The target is a LysR substrate binding domain-containing protein from Betaproteobacteria, possibly a single domain of it: MLISAFDHTSEHAMELRQLRYFIRVVELGSMGRAAVDLGVVTSALSQQISRLEGELSTRLLQRTTTGVVPTDAGLAFWHQAQLALRHVDEAARAAQHARMSGHVSVGFAPSTASVLALTFMSGLRARYPDIRLHLVESLSGNLATMLNARQLDLATCAVAGSASENINY

The starting binder is a nanobody (VHH) of 119 residues: EVQLVESGGGVVQPGGSLRLSCAASGFTIDDYVMSWVRQAPGKGPEWVSSIIGGSGVTMYADSVKGRFTISRDNSKNTLYLQMNSLRPEDTALYYCAKDGKYGGYYDRSSQGTLVTVSS

The site is mostly helical. One stretch of the target, from R20 to L38, mixes charged residues (R20, R24, E27, R33, D37) with hydrophobic ones (I23, V26, L28, L38). A second helical stretch presents L75, W78, H79, Q82, L85 and R86, and a strand adds V68 and V69. Numbering runs sequentially along each chain and follows no antibody scheme.

All structures and effects on binding described here are computed, not measured. Each trial makes one swap in the working design, the best binder so far. At first this is the starting nanobody, which the calculation cannot place reliably on the target.

Trial 1 swaps D to T at position 99, in the binder's third recognition loop, CDR3, and is computed to be unfavorable. Threonine removes a negative charge and adds a branch next to the backbone. Neither version settles into a trustworthy pose, so there are no contacts to explain the difference. D99 stays.

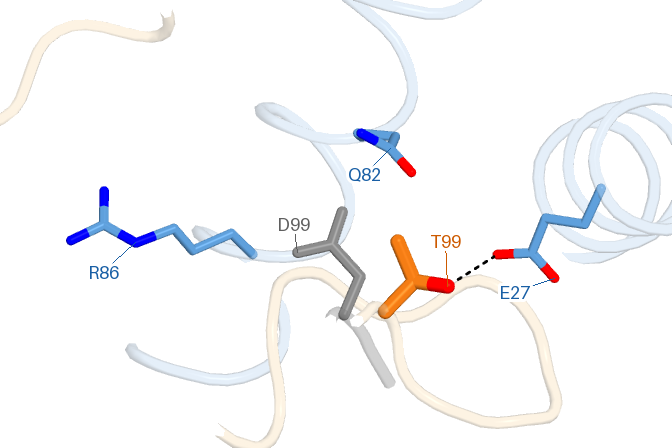
D to T at position 99, with the old side chain in gray, the new one in orange, and target residues E27, Q82 and R86 in blue. These views use one predicted model apiece and draw its polar contacts as dashes; the text goes by what most predictions agree on, which may be fewer bonds.

Trial 2, D to E at position 31 in CDR1, is strongly favored by the calculation. The binder now has a defined pose, in which E31 forms a salt bridge with target R33, rests against L28 and makes a backbone hydrogen bond with R24. Glutamate has the same charge as aspartate and one more methylene, which plausibly lets it reach the arginine while covering the leucine. E31 enters the working design.

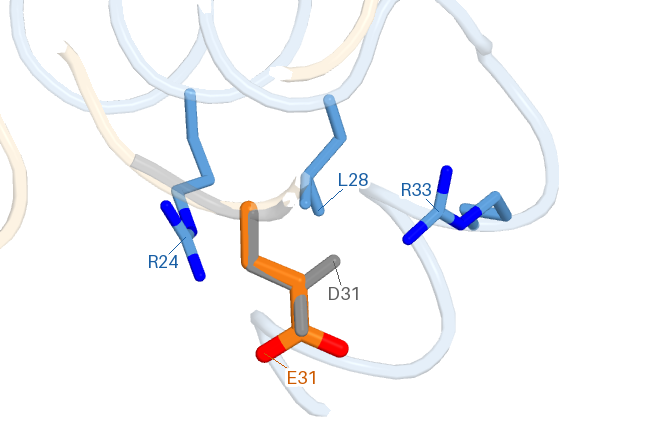
D to E at position 31, shown with target R24, L28 and R33.

In trial 3, G to A at position 100 in CDR3 is expected to help. Both residues only graze target E27. The binder repositions, and its G103 loses a backbone hydrogen bond to E27, so the contacts do not explain the gain. One possibility is that alanine, which allows fewer backbone conformations than glycine, steadies the loop. A100 is carried forward.

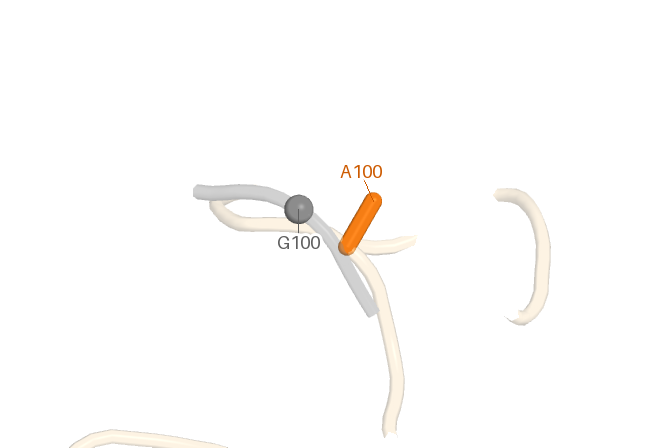
G to A at position 100, with no target residue near enough to be drawn.

Trial 4 swaps D to P at position 99 and is far inferior by the score. In the working design the aspartate just brushes target Q82, yet with proline the binder can no longer be placed reliably. Since threonine is also disfavored here, aspartate may matter for the shape of CDR3 more than for any direct contact. The swap is dropped.

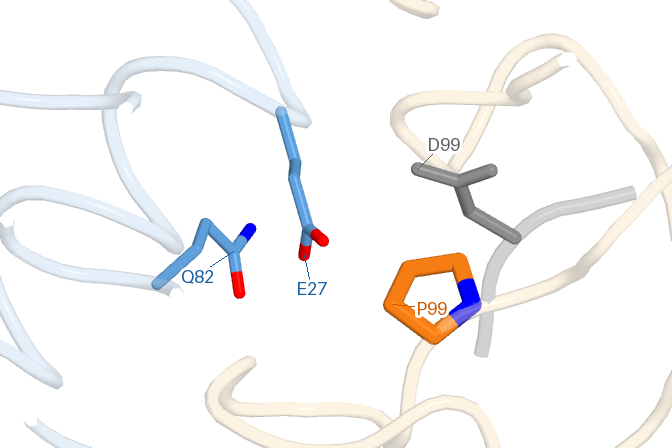
D to P at position 99, shown with target E27 and Q82.

Trial 5, G to L at position 53 in CDR2, is computed to be highly unfavorable. The glycine makes only glancing contact with target E27, and the leucine variant has no dependable pose. A bulky side chain may lack room where this loop approaches the helix, or the turn may need glycine's flexibility. G53 is retained.

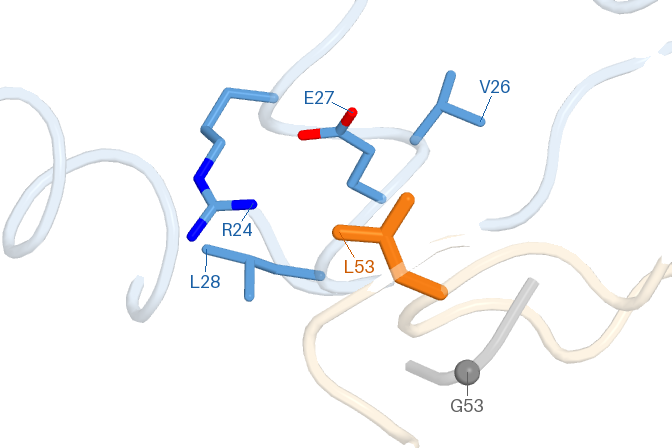
G to L at position 53, overlaid on the earlier pose beside target R24, V26, E27 and L28.

In trial 6, D to S at position 30 in CDR1 is disfavored by the calculation. The aspartate forms a salt bridge with target R33, whereas serine merely skims target E27. Serine is polar but neutral, so the likely cost is the loss of a charged partner for the arginine. The working design keeps D30.

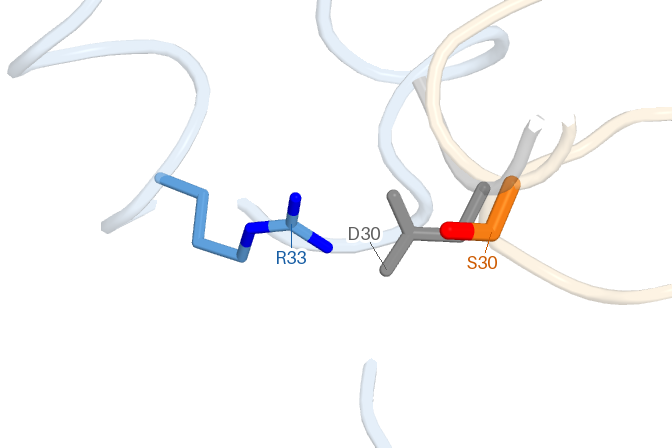
D to S at position 30, shown with target R33.

Trial 7 swaps I to V at position 52 in CDR2 and is expected to hurt. Both side chains lie against target V26, E27 and W78, although the binder sits differently with valine. Being one carbon smaller, valine probably fills the space less well, a reminder that the same neighbors need not mean the same fit. I52 stays.

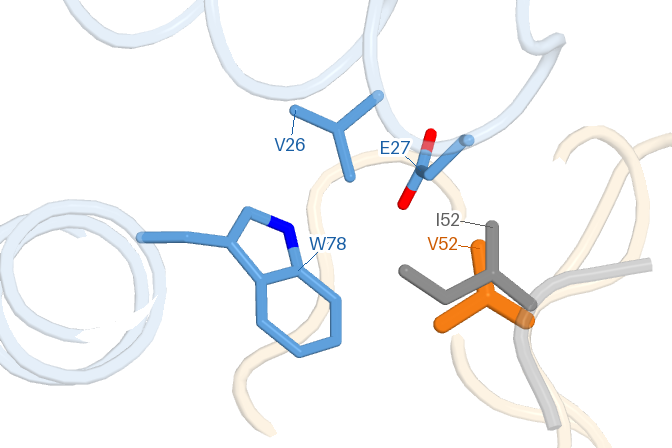
I to V at position 52, among target V26, E27 and W78.

Trial 8, M to A at position 59 in the strand leaving CDR2, is inferior by the score. Methionine's long, flexible side chain reaches the hydrophobic surface of target L75 and W78. Alanine keeps no consistent contact with the target, and the pose changes, suggesting that this nonpolar contact helps seat the binder. M59 is retained.

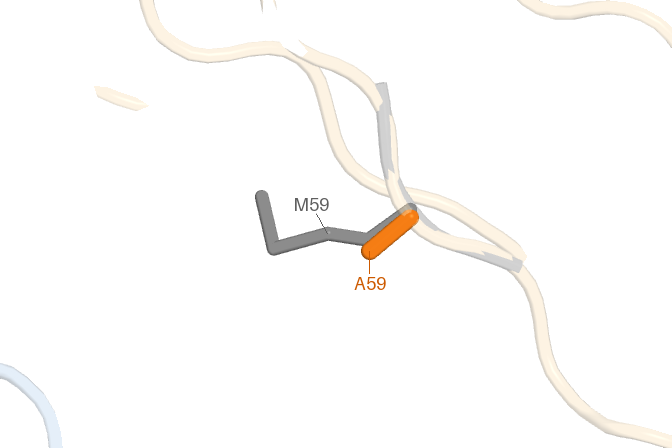
M to A at position 59, with the old binder overlaid on the new pose and no target residue in drawing range.

In trial 9, G to Y at position 53 is strongly disfavored by the calculation. Glycine's light touch on target E27 gives way to a complex with no reliable arrangement. An aromatic side chain thus fares like the aliphatic leucine, which points to size or backbone geometry as the problem. G53 stays, though small replacements remain untested.

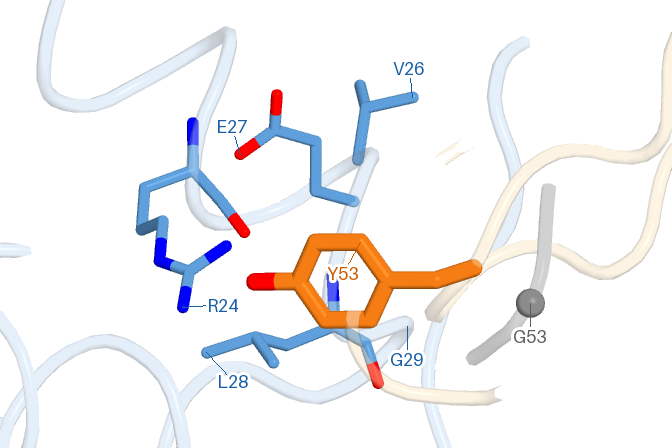
G to Y at position 53, overlaid on the earlier pose beside target R24, V26, E27, L28 and G29.

Trial 10 swaps Y to A at position 102, in the middle of CDR3, and is expected to hurt greatly. The tyrosine nestles against target R20, I23, R24 and L38 and makes a backbone hydrogen bond to E27. Alanine keeps only that bond. The binder moves and its S55 meets target V69, but this apparently cannot replace a ring suited to both hydrophobic residues and arginine side chains. Y102 is kept.

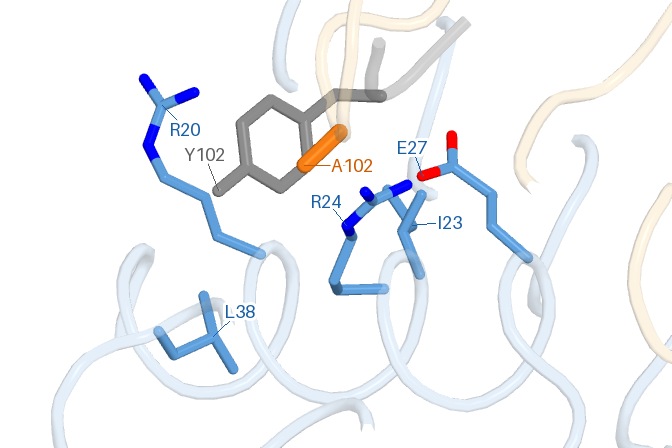
Y to A at position 102, shown with target R20, I23, R24, E27 and L38.

Trial 11, Y to T at position 102, is computed to be very unfavorable. Where tyrosine has its packing and its bond to target E27, the threonine variant yields no credible pose. Threonine offers a hydroxyl but little reach, so together with alanine it suggests that the large ring is what counts. The swap is discarded.

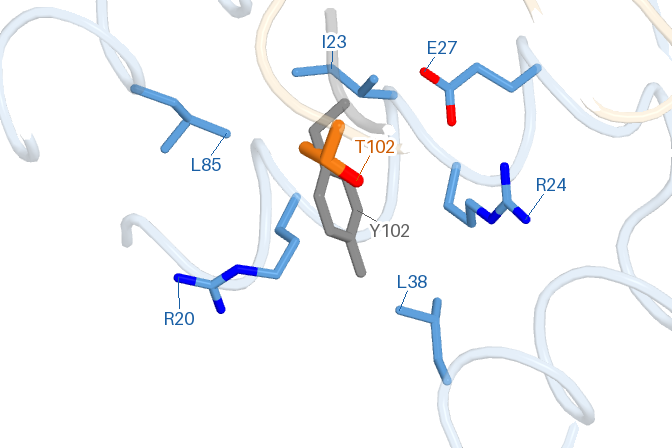
Y to T at position 102, overlaid on the earlier pose beside target R20, I23, R24, E27, L38 and L85.

In trial 12, K to P at position 101 in CDR3 is markedly inferior by the score. The lysine forms a salt bridge with target D37 and lies along R24, despite their shared positive charge. With proline, the binder's placement becomes uncertain. Proline both removes the charge and restricts the backbone, and this trial cannot separate the two effects. K101 stays.

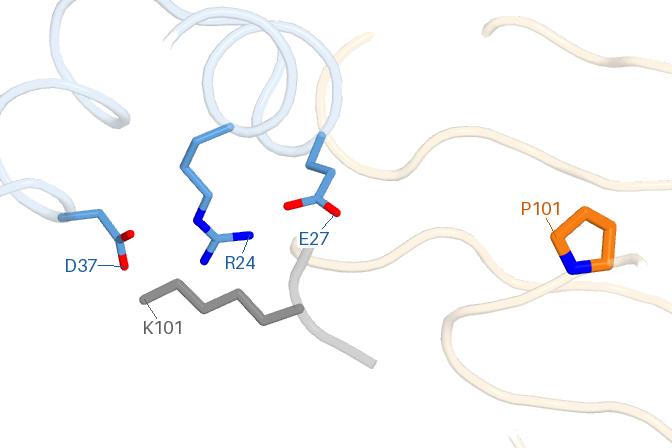
K to P at position 101, overlaid on the earlier pose beside target R24, E27 and D37.

Trial 13 swaps R to S at position 108, at the end of CDR3, and is computed to be favorable. Neither residue has a lasting contact with the target, but the pose adjusts and binder G104 gains a backbone hydrogen bond to target Q82. The effect seems indirect: serine may let the loop settle differently, or less positive charge may suit this arginine-rich site. S108 joins E31 and A100 in the working design.

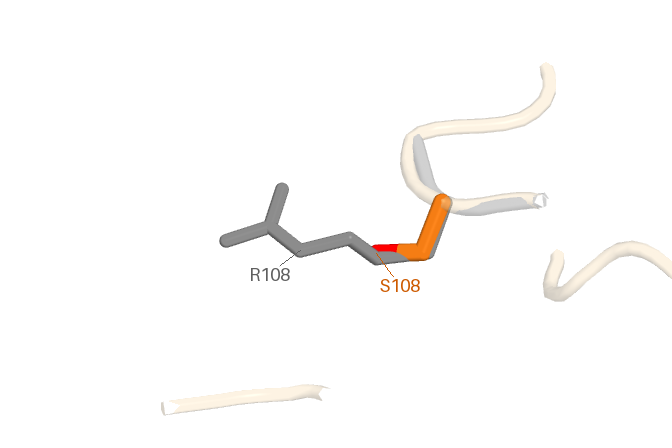
R to S at position 108, with the old binder overlaid on the new pose and no target residue close enough to show.

Trial 14 tries Y to A at position 102 in this updated design, and the calculation strongly disfavors it. The backbone bond to target E27 survives, but the ring's contacts with R20, I23 and R24 vanish. As the binder shifts, its V57 leaves target V69 and its G104 loses the bond to target Q82. The tyrosine appears to position the wider interface, and it is retained.

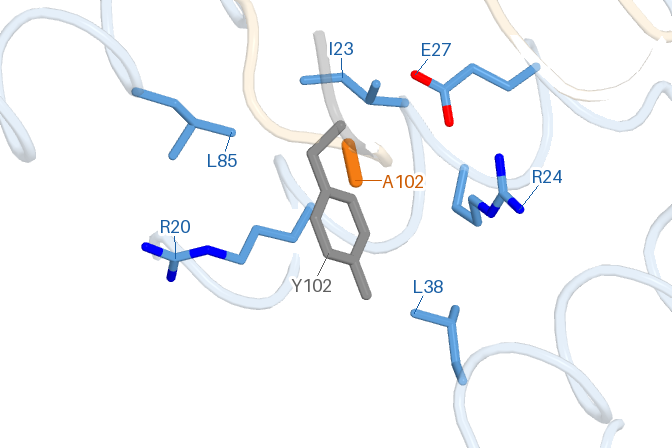
Y to A at position 102, shown with target R20, I23, R24, E27, L38 and L85.

In trial 15, M to V at position 59 is expected to hurt substantially. Methionine now rests on target W78, while valine finds no stable partner. In the altered pose, binder I52 loses its packing against target E27 and binder G104 its bond to Q82, although binder E31 regains a salt bridge with R33 that the working design has lost. As with alanine, insufficient reach is the likely cause. M59 stays.

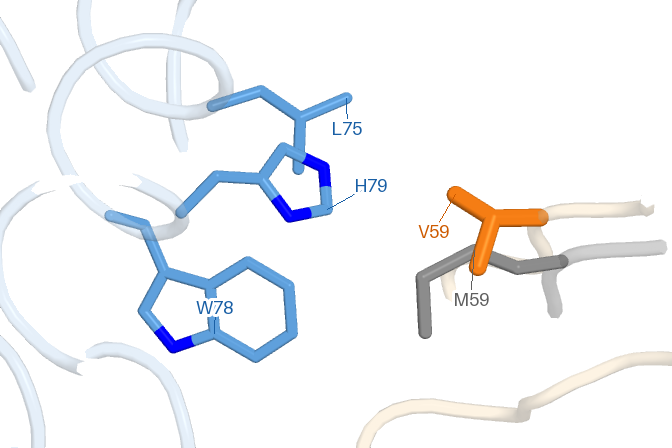
M to V at position 59, shown with target L75, W78 and H79.

Trial 16, G to A at position 103 in CDR3, is far inferior by the score. The glycine lightly contacts target E27 and Q82, and adding one methyl group leaves the binder without a dependable pose. The loop may need backbone angles here that alanine adopts poorly, or space may be tight. The same swap is favored at position 100, so each glycine needs judging in its own setting. G103 is kept.

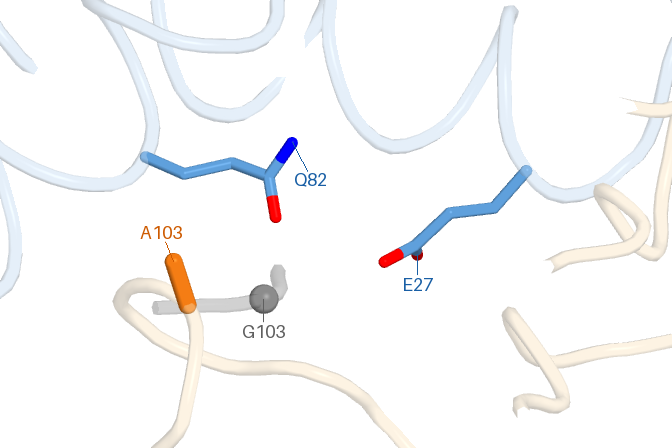
G to A at position 103, overlaid on the earlier pose beside target E27 and Q82.

Trial 17 swaps G to F at position 104 in CDR3 and is computed to be strongly unfavorable. The glycine makes backbone hydrogen bonds to target Q82 and R86. Phenylalanine trades these for hydrophobic contact with target L85, and the rearranged binder recovers the salt bridge from its E31 to target R33. Those gains seem too small to offset the lost bonds and the change of pose. G104 stays.

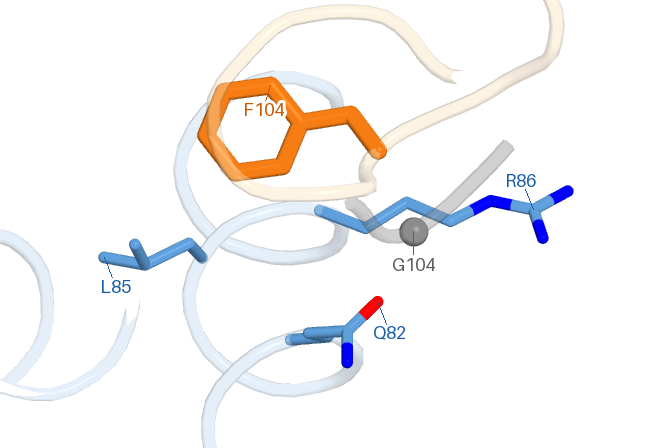
G to F at position 104, shown with target Q82, L85 and R86.

The best design overall is the one from trial 13, which combines D to E at position 31, G to A at position 100 and R to S at position 108. It is far superior to the start by the score, and its interface is predicted with moderate confidence.

Its sequence is: EVQLVESGGGVVQPGGSLRLSCAASGFTIDEYVMSWVRQAPGKGPEWVSSIIGGSGVTMYADSVKGRFTISRDNSKNTLYLQMNSLRPEDTALYYCAKDAKYGGYYDSSSQGTLVTVSS

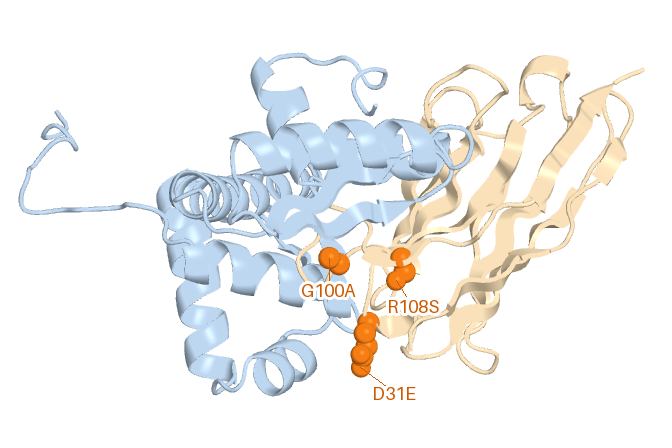
The whole final complex, with the target in pale blue, the binder in pale orange and the side chains that differ from the start as orange spheres.

Against this target, the predictions favor acidic residues in the binder's CDR1: D30 to pair with target R33, and the longer glutamate at position 31 to lie against target L28 while making a backbone bond with R24. A salt bridge from E31 seems optional, since the best design lacks it. Around target W78 they favor hydrophobic side chains with enough reach, namely binder I52 and M59. Binder V33 also meets W78, V57 meets target V69, and G54 bonds backbone to backbone with target E27, though no swap tests these positions.

In CDR3, the predictions favor K101 opposite target D37, a large aromatic ring at position 102 against target R20, I23 and R24, and glycine at position 104 for backbone bonds to target Q82 and R86. Binder D99, A100 and S108 are preferred despite little or no contact, perhaps because they shape the loop. The changes computed to be worth avoiding are shorter side chains at binder positions 52, 59 and 102, loss of the charge at 30, proline at 99 or 101, and added bulk on the glycines at 53, 103 and 104.